# Mutating an antibody Fv against ClpS

The antibody covered a patch of ClpS where loops ran between helices, mixing acidic and polar side chains with an exposed tyrosine, a proline and flanking arginines. The target was the ATP-dependent Clp protease adapter protein ClpS from Myxococcia, possibly a single domain of it. All structures and outcomes here were predicted, not measured.

Target sequence: MPKKEGALERDLQTLDKPKVQRPRLYEVLLHNDDYTTQEFVVYVLMRFFHHDAAKARQIMLHVHTRGVGVAGVFTYEVAETKAQQTIRFAREHEMPLQASIRAQEGSGGGEGSADGGGRA

Starting Fv: VH: QVQLQQSGAELVRAGSSVKMSCKASGYDFTSSYMNWVKQRPGQGLEWIGYIGVERGFTSYNEKFKGKTTLTVDRSSSTAYMQLRSLTSEDAAVYFCARLAGTSPNPKSNEGASWGQGTTLTVSS VL: DIQMTQTTSSLSASLGDRVTISCRASQDIFNSLNWYQQKPDGTVKLLIYYTSNLYSGVPSRFSGSGSGTDYSLTISNLEHEDIATYFCQQSYSRPFTFGGGTKLEIK

Here is the predicted structure of the unmutated complex.
Amino acid sequence: MPKKEGALERDLQTLDKPKVQRPRLYEVLLHNDDYTTQEFVVYVLMRFFHHDAAKARQIMLHVHTRGVGVAGVFTYEVAETKAQQTIRFAREHEMPLQASIRAQEGSGGGEGSADGGGRA
Amino acid sequence: QVQLQQSGAELVRAGSSVKMSCKASGYDFTSSYMNWVKQRPGQGLEWIGYIGVERGFTSYNEKFKGKTTLTVDRSSSTAYMQLRSLTSEDAAVYFCARLAGTSPNPKSNEGASWGQGTTLTVSS
Amino acid sequence: DIQMTQTTSSLSASLGDRVTISCRASQDIFNSLNWYQQKPDGTVKLLIYYTSNLYSGVPSRFSGSGSGTDYSLTISNLEHEDIATYFCQQSYSRPFTFGGGTKLEIK
């Protein structure tokens, strides 16, 4: 279990106005390598991240040109599951594709955040 | 400067096995992948497969899965290819190579290089 | 498997000529197409990666173009050192596959 649950509970020490809290969101990152094919990355993005073909190719090209790209944005447990599924699937198909997660900047906990949370 | 130095020509009896080597220098061998390519006269070039050095992760062209085994020795910066049950169809020049990567990123294509090739002759 | 076809197996040209070598894929490969040069002594070098990017140290008289299933390598101002066999190779899908090669000769 994530260790942030206790901090995310209703914090009632300040009772003048309830604060609206959004769950912290996590980006699933795909990392470029020399041997995972473009075809495979597109397939992963469509199957596990539910992008259409055009969006999947856009993200794939971004990963290959920039070294890393965001496959999707989810809550912690979903992001972790998606990353693990991607890695397992890649290894089953003899591809070296790596995936990781990171907290999305500006998500979670903030009042007045201009972007309002998650991105895809 | 990337250099891939392959072992010398081999004359080997049909039915036996051969193991050839590719010694790498001039780059970080451990974080890299090594491809192997077969060239027969009139057959052009065939991709055999690759091996990732750090994890020993292999990918084979299905045509070669029963014929070849790819390995590496990280301590000597050397990649190996073993061919088993040799026939006249296996007589060829075999290259180790750092092929162009799968993307337009210039960094993915740095250090592209081919070994000089190892000629394998199979005798009856 | 994606078949790569170089219809012209041998091409004869004169010094200073502009030559174009064609390569066709059996399906769209989304510009994941490389060109290699094999000299008569057997040495192989990368010329062009990802359709049109000139590899470091390759003379600018080499260029690549194409999209979809149709790709080409152009050599402008042909020189003696360009006598070689040229192979296209797709890296879109495994297994990686090569064209049959085009042997360039000076007449």

Antibody residues are marked HC (heavy chain) or LC (light chain) and numbered sequentially along each chain; unmarked residues belong to ClpS. Each step was built on and compared with the current lead, initially the starting Fv.

## Step 1: HC p.Tyr50Asn + LC p.Phe96Tyr

HC Tyr50, in CDR-H2, lay against Tyr35 of ClpS and hydrogen-bonded to the Glu94 backbone, while LC Phe96, in CDR-L3, rested on Thr37. The pair made essentially no difference in the prediction and was not kept. LC Tyr96 still met Thr37, but HC Asn50 found no lasting partner, and HC Thr102 lost its packing along Tyr35 to Thr37. The contacts do not explain why these losses cost so little.

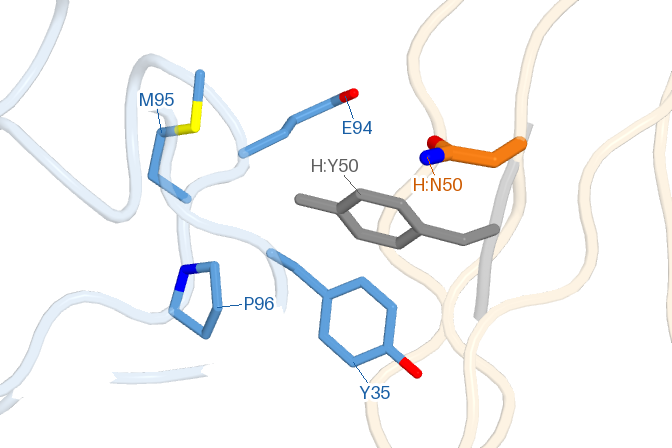
HC p.Tyr50Asn near Tyr35, Glu94, Met95 and Pro96, with the old side chain gray, the new one orange and target residues blue. Each close-up shows one of several predicted models, with close polar atoms joined by dashes; a bond that most other predictions lack is treated as absent in the text.

## Step 2: LC p.Ser32Asn

LC Ser32, in CDR-L1, hydrogen-bonded to Gln38 on a target helix. Asparagine was predicted to stabilize the complex, and this variant became the current lead. LC Asn32 kept the bond and also packed against Gln38, while HC Thr102 gained contact with Asp34. The slightly longer amide probably filled the space better while remaining a good polar partner for glutamine.

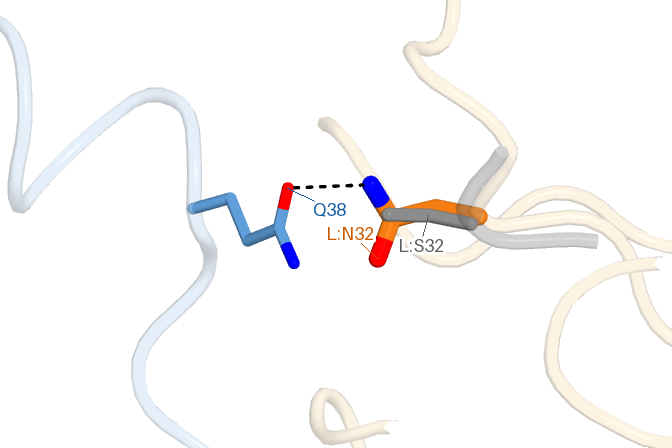
LC p.Ser32Asn beside target Gln38.

## Step 3: LC p.Asn32Tyr + LC p.Tyr50Gln

LC Asn32 held Gln38, and LC Tyr50, in CDR-L2, only grazed Gln38 and Leu61. The variant came out far behind in the prediction, with no reliable docking from which to read contacts. A tyrosine ring may have been too large beside Gln38, although either mutation could have been responsible.

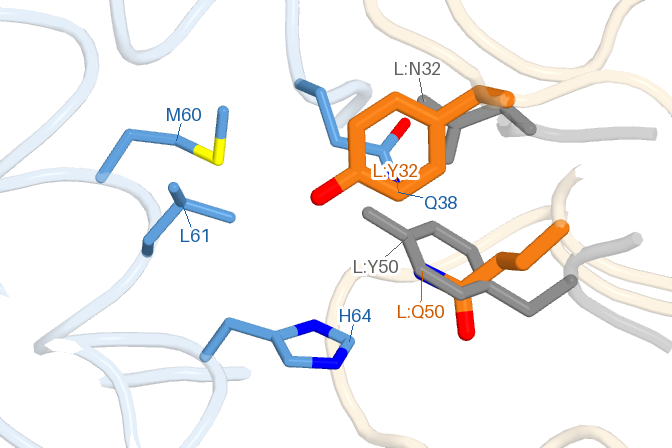
LC p.Asn32Tyr + LC p.Tyr50Gln with target Gln38, Met60, Leu61 and His64.

## Step 4: HC p.Phe57Trp + HC p.Gly101Asn + LC p.Tyr50Asn

HC Phe57, in CDR-H2, lay across Arg91, Glu94, Met95 and Pro96. HC Gly101, in CDR-H3, brushed Asp34, and LC Tyr50 sat at the interface's edge. Together the mutations were predicted to destabilize the complex. HC Trp57 retained only Arg91 and Pro96, HC Asn101 still hardly reached Asp34, and LC Asn50 had no persistent contact. HC Thr102 also loosened from Asp34 and Thr36. The larger indole perhaps sat less evenly on the patch that phenylalanine had covered.

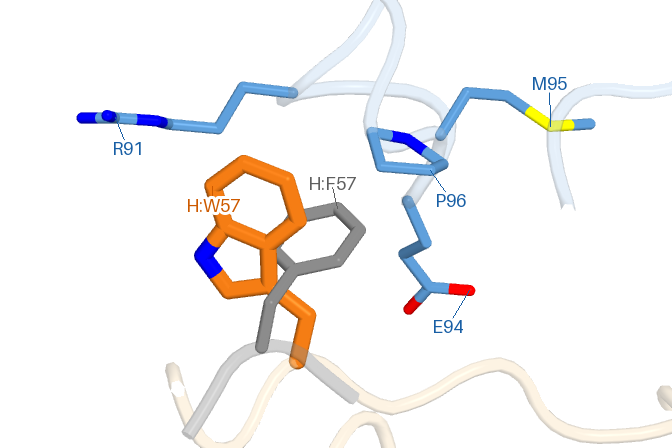
HC p.Phe57Trp with target Arg91, Glu94, Met95 and Pro96.

## Step 5: HC p.Tyr33Leu + HC p.Phe57Glu + HC p.Ser108Gly

HC Tyr33, in CDR-H1, contacted Tyr35 and Pro96 and bonded to Tyr35 through its own backbone. HC Phe57 covered the patch around Pro96, and HC Ser108, in CDR-H3, hydrogen-bonded to Asp34. This design was predicted to bind much worse. HC Leu33 kept only the Tyr35 packing, HC Gly108 lost the bond, and HC Glu57 disengaged. The salt bridge from framework HC Lys65 to Glu94 also vanished. A carboxylate near Glu94 was plausibly a poor replacement for a ring, though the other losses may have contributed.

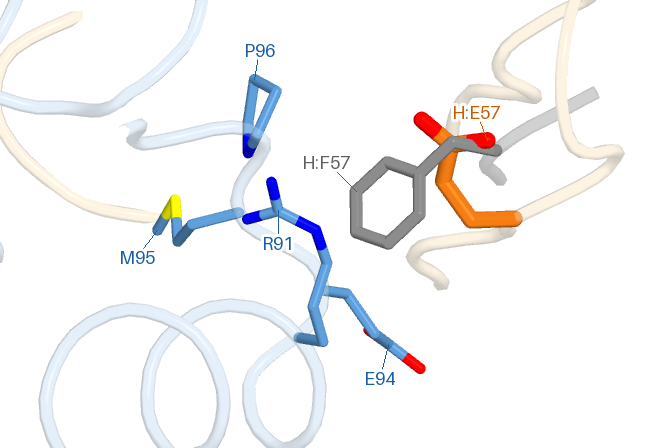
HC p.Phe57Glu near target Arg91, Glu94, Met95 and Pro96.

## Step 6: LC p.Asn32Ser + LC p.Tyr92Lys

LC Asn32 engaged Gln38, while LC Tyr92, in CDR-L3, leaned on Gln38 and Glu39 and shared a main-chain hydrogen bond with the latter. The prediction put this pair far behind, and no dependable binding mode emerged. Since the starting Fv had docked with serine, suspicion fell on the lysine, whose flexible chain may not have replaced the ring's broad surface despite the nearby acid.

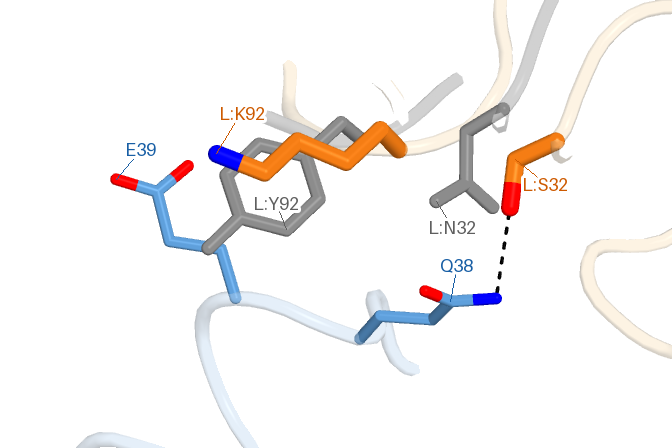
LC p.Tyr92Lys + LC p.Asn32Ser with target Gln38 and Glu39.

## Step 7: LC p.Phe30Thr

LC Phe30, in CDR-L1, rested against the helical residue Arg57. Threonine alone was predicted to destabilize the complex severely. LC Thr30 left Arg57 and hydrogen-bonded to Gln38, as did LC Tyr50, while across the interface HC Ser59 lost its bond to Glu94 and HC Phe57 lost Met95. Aromatic faces pair well with arginine, and the new polar bonds apparently could not make up for removing one.

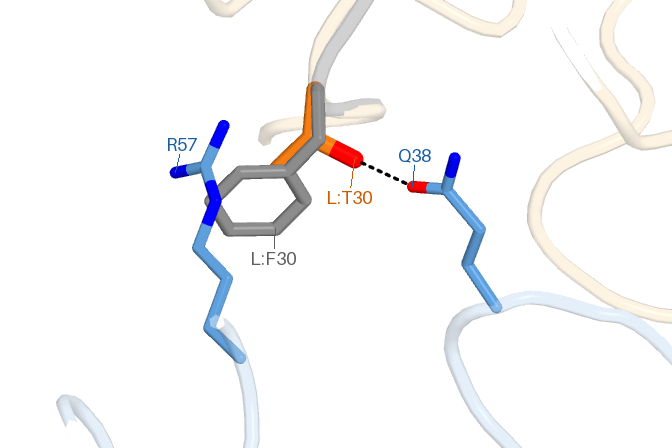
LC p.Phe30Thr with target Gln38 and Arg57.

## Step 8: HC p.Tyr33Ile + LC p.Phe30Leu + LC p.Arg94Ser

HC Tyr33 touched Tyr35 and Pro96, and LC Phe30 touched Arg57. LC Arg94, in CDR-L3, lay along Glu94 and Met95 and bonded to the Glu94 backbone. Predicted binding was much worse. HC Ile33 retained only Tyr35 packing and LC Leu30 still met Arg57, but LC Ser94 merely skimmed Thr37 and Met95. HC Ser59 again lost its Glu94 bond. Serine was probably too short to reach Glu94, though its share of the loss was not isolated.

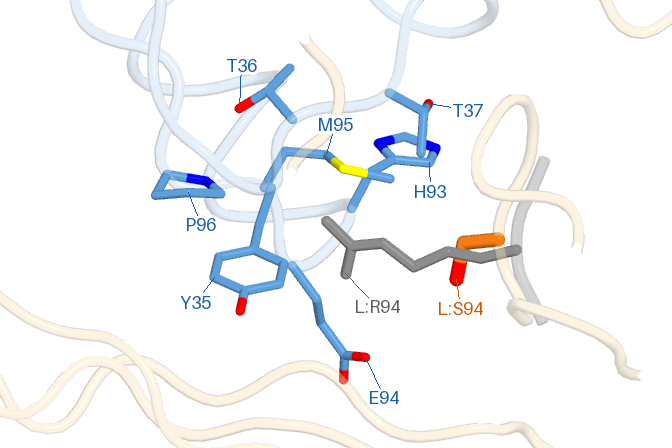
LC p.Arg94Ser amid target Tyr35 to Thr37 and His93 to Pro96.

## Step 9: HC p.Tyr33Gly + HC p.Gly101Lys + LC p.Phe30Tyr

HC Tyr33 sat against Tyr35 and Pro96, HC Gly101 scarcely met Asp34, and LC Phe30 lay on Arg57. The combination came out ahead in the prediction and became the current lead. LC Tyr30 preserved the Arg57 contact, HC Lys101 packed against Asp34, and the HC Gly33 backbone hydrogen-bonded to that aspartate. HC Ser32 and HC Tyr50 also bonded to Asp34, replacing bonds from HC Thr102, while framework HC Trp47 reached Tyr35.

Glycine may have freed room for this rearrangement that leucine and isoleucine had not, with lysine complementing the acid. No single mutation could be credited.

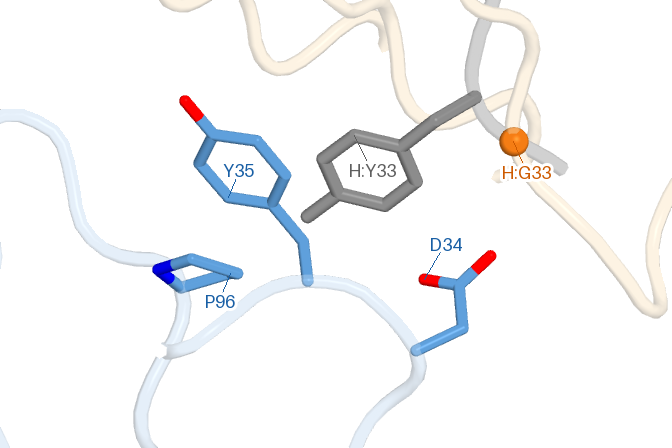
HC p.Tyr33Gly with target Asp34, Tyr35 and Pro96.

## Step 10: HC p.Ser103Glu + LC p.Asn32His

HC Ser103, in CDR-H3, touched His64 and bonded to its backbone, while LC Asn32 paired with Gln38. These mutations were predicted to destabilize the complex greatly, leaving its arrangement uncertain. Glutamate may have been repelled by Asp33 and Asp34, or histidine may, like tyrosine, have crowded Gln38.

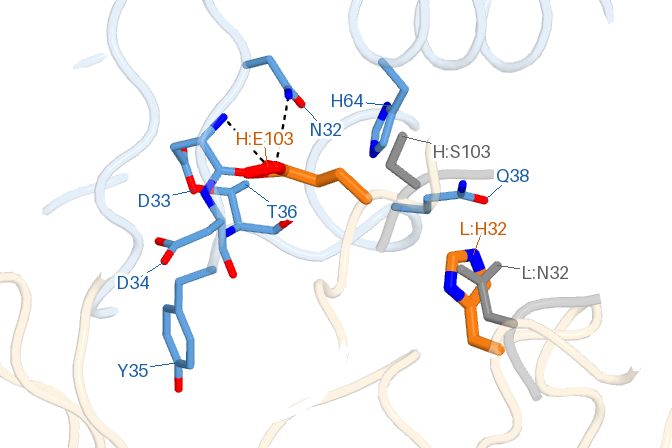
HC p.Ser103Glu + LC p.Asn32His with target Asn32 to Thr36, Gln38 and His64.

## Step 11: HC p.Tyr50Trp + LC p.Arg94Lys

HC Tyr50 now contacted Asp34 and Tyr35, hydrogen-bonding to the former. LC Arg94 bonded to the backbones of His93 and Glu94 and rested on Met95. The variant was predicted to bind better and took over as the current lead. HC Trp50 spanned Tyr35, Pro96 and Ala120, and LC Lys94 formed a salt bridge with Glu94 while keeping Met95. HC Ser59 drew closer to Glu94, although CDR-H3 lost bonds to the His64 and Thr65 backbones. Broader nonpolar coverage, direct charge pairing or both could have supplied the gain.

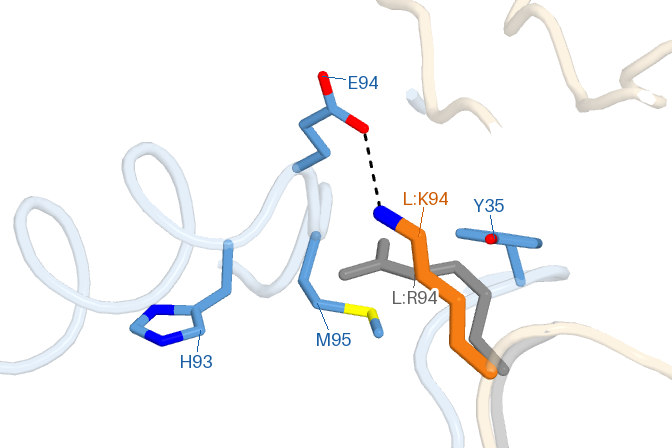
LC p.Arg94Lys with target Tyr35, His93, Glu94 and Met95.

## Step 12: HC p.Gly52Pro + HC p.Arg55Asn + LC p.Tyr30Arg

In CDR-H2, HC Gly52 grazed Ala120 and HC Arg55 sat near the similarly charged Arg91; LC Tyr30 lay against Arg57. The design fell far behind in the prediction. Neither new HC residue held a contact, and LC Arg30 put positive charge against Arg57. HC Trp50 and HC Phe57 both lost Pro96, and HC Gly33 lost Asp34. Any relief near Arg91 was presumably outweighed by the new repulsion or by proline distorting the loop.

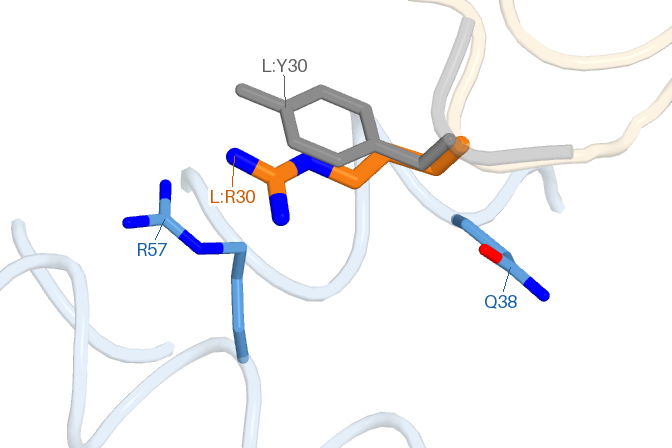
LC p.Tyr30Arg with target Gln38 and Arg57.

## Step 13: HC p.Thr30Asn + HC p.Ser59Arg + LC p.Ser91Lys

HC Thr30, in CDR-H1, had no stable partner, and LC Ser91, in CDR-L3, brushed Thr37. HC Ser59, in CDR-H2, nestled against Tyr35 and the Glu94 backbone, hydrogen-bonding to both. The complex was predicted to be strongly destabilized. HC Asn30 stayed unengaged and LC Lys91 only skimmed Asp34 and Thr37. HC Arg59 bonded to the His93 backbone and salt-bridged Glu94, but HC Tyr60 and HC Lys65 lost that glutamate, and LC Tyr92 lost its main-chain bond to Glu39. Arginine may simply have displaced existing partners.

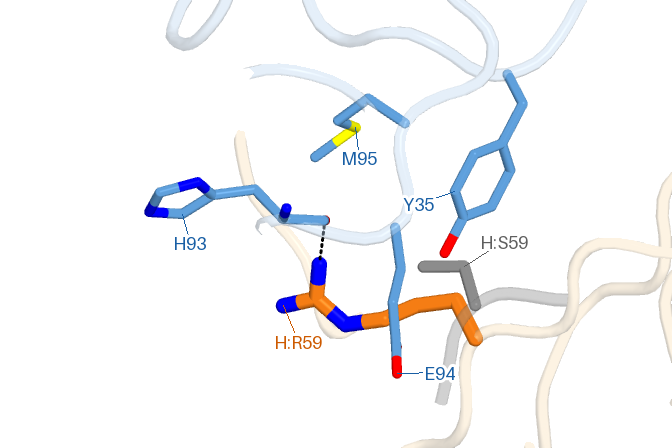
HC p.Ser59Arg with target Tyr35, His93, Glu94 and Met95.

## Step 14: HC p.Phe57Tyr + HC p.Lys101Glu + LC p.Tyr92Asn

HC Phe57 covered Arg91 and Glu94 to Pro96, HC Lys101 met Asp34, and LC Tyr92 lay on Gln38 and Glu39. This variant was predicted to bind far worse and could not be placed reliably. Putting an acid beside Asp34 and removing the LC ring were both plausible causes, and the added hydroxyl on HC Tyr57 could not be judged separately.

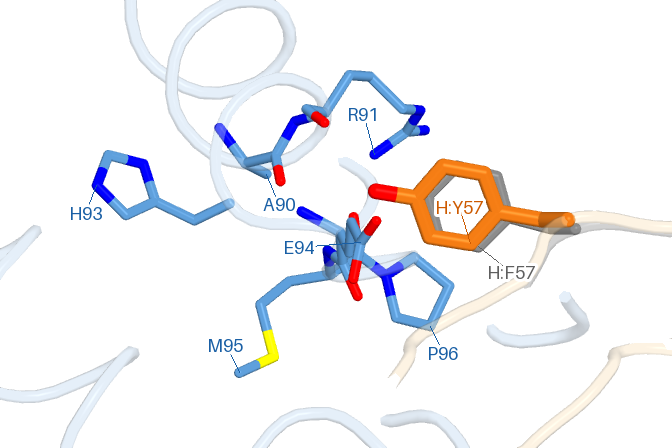
HC p.Phe57Tyr, overlaid on the earlier design's pose, with target Ala90, Arg91 and His93 to Pro96.

## The resulting Fv

The best design was that of step 11, carrying HC p.Tyr33Gly + HC p.Tyr50Trp + HC p.Gly101Lys + LC p.Phe30Tyr + LC p.Ser32Asn + LC p.Arg94Lys. It was predicted to bind far better than the starting Fv, with a confidently modelled interface.

Final Fv: VH: QVQLQQSGAELVRAGSSVKMSCKASGYDFTSSGMNWVKQRPGQGLEWIGWIGVERGFTSYNEKFKGKTTLTVDRSSSTAYMQLRSLTSEDAAVYFCARLAKTSPNPKSNEGASWGQGTTLTVSS VL: DIQMTQTTSSLSASLGDRVTISCRASQDIYNNLNWYQQKPDGTVKLLIYYTSNLYSGVPSRFSGSGSGTDYSLTISNLEHEDIATYFCQQSYSKPFTFGGGTKLEIK

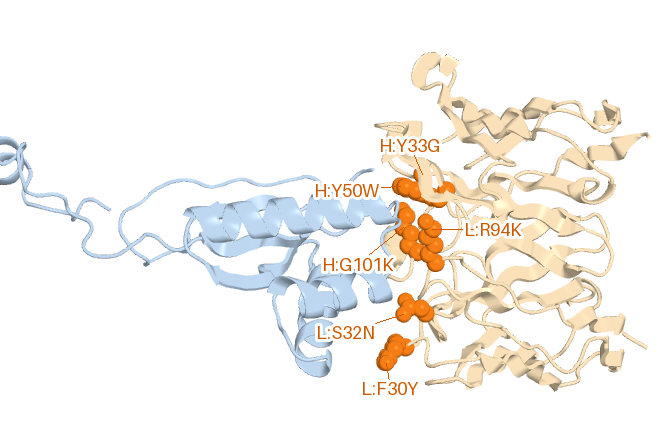
The final complex, with ClpS pale blue, the Fv pale orange and side chains differing from the start as orange spheres.

## What ClpS wants from a binder

The predictions favored aromatic cover at several sites: HC Trp50 over Tyr35 and Pro96, HC Phe57 over Arg91 and Glu94 to Pro96, LC Tyr92 along Gln38 and Glu39, and phenylalanine or tyrosine at LC position 30 against Arg57. Gln38 was best served by the compact amide of LC Asn32. Around the acidic loop residues, the preferred design offered HC Gly33 and HC Lys101 to Asp34, and LC Lys94, HC Lys65 and the small HC Ser59 to Glu94.

The predictions disfavored a small polar residue or positive charge facing Arg57, rings at LC position 32, acids near Asp34 or Glu94, a short side chain at LC position 94 and arginine at HC position 59. Only LC p.Ser32Asn and LC p.Phe30Thr were tested alone, so the other preferences remain inferences from combined mutations.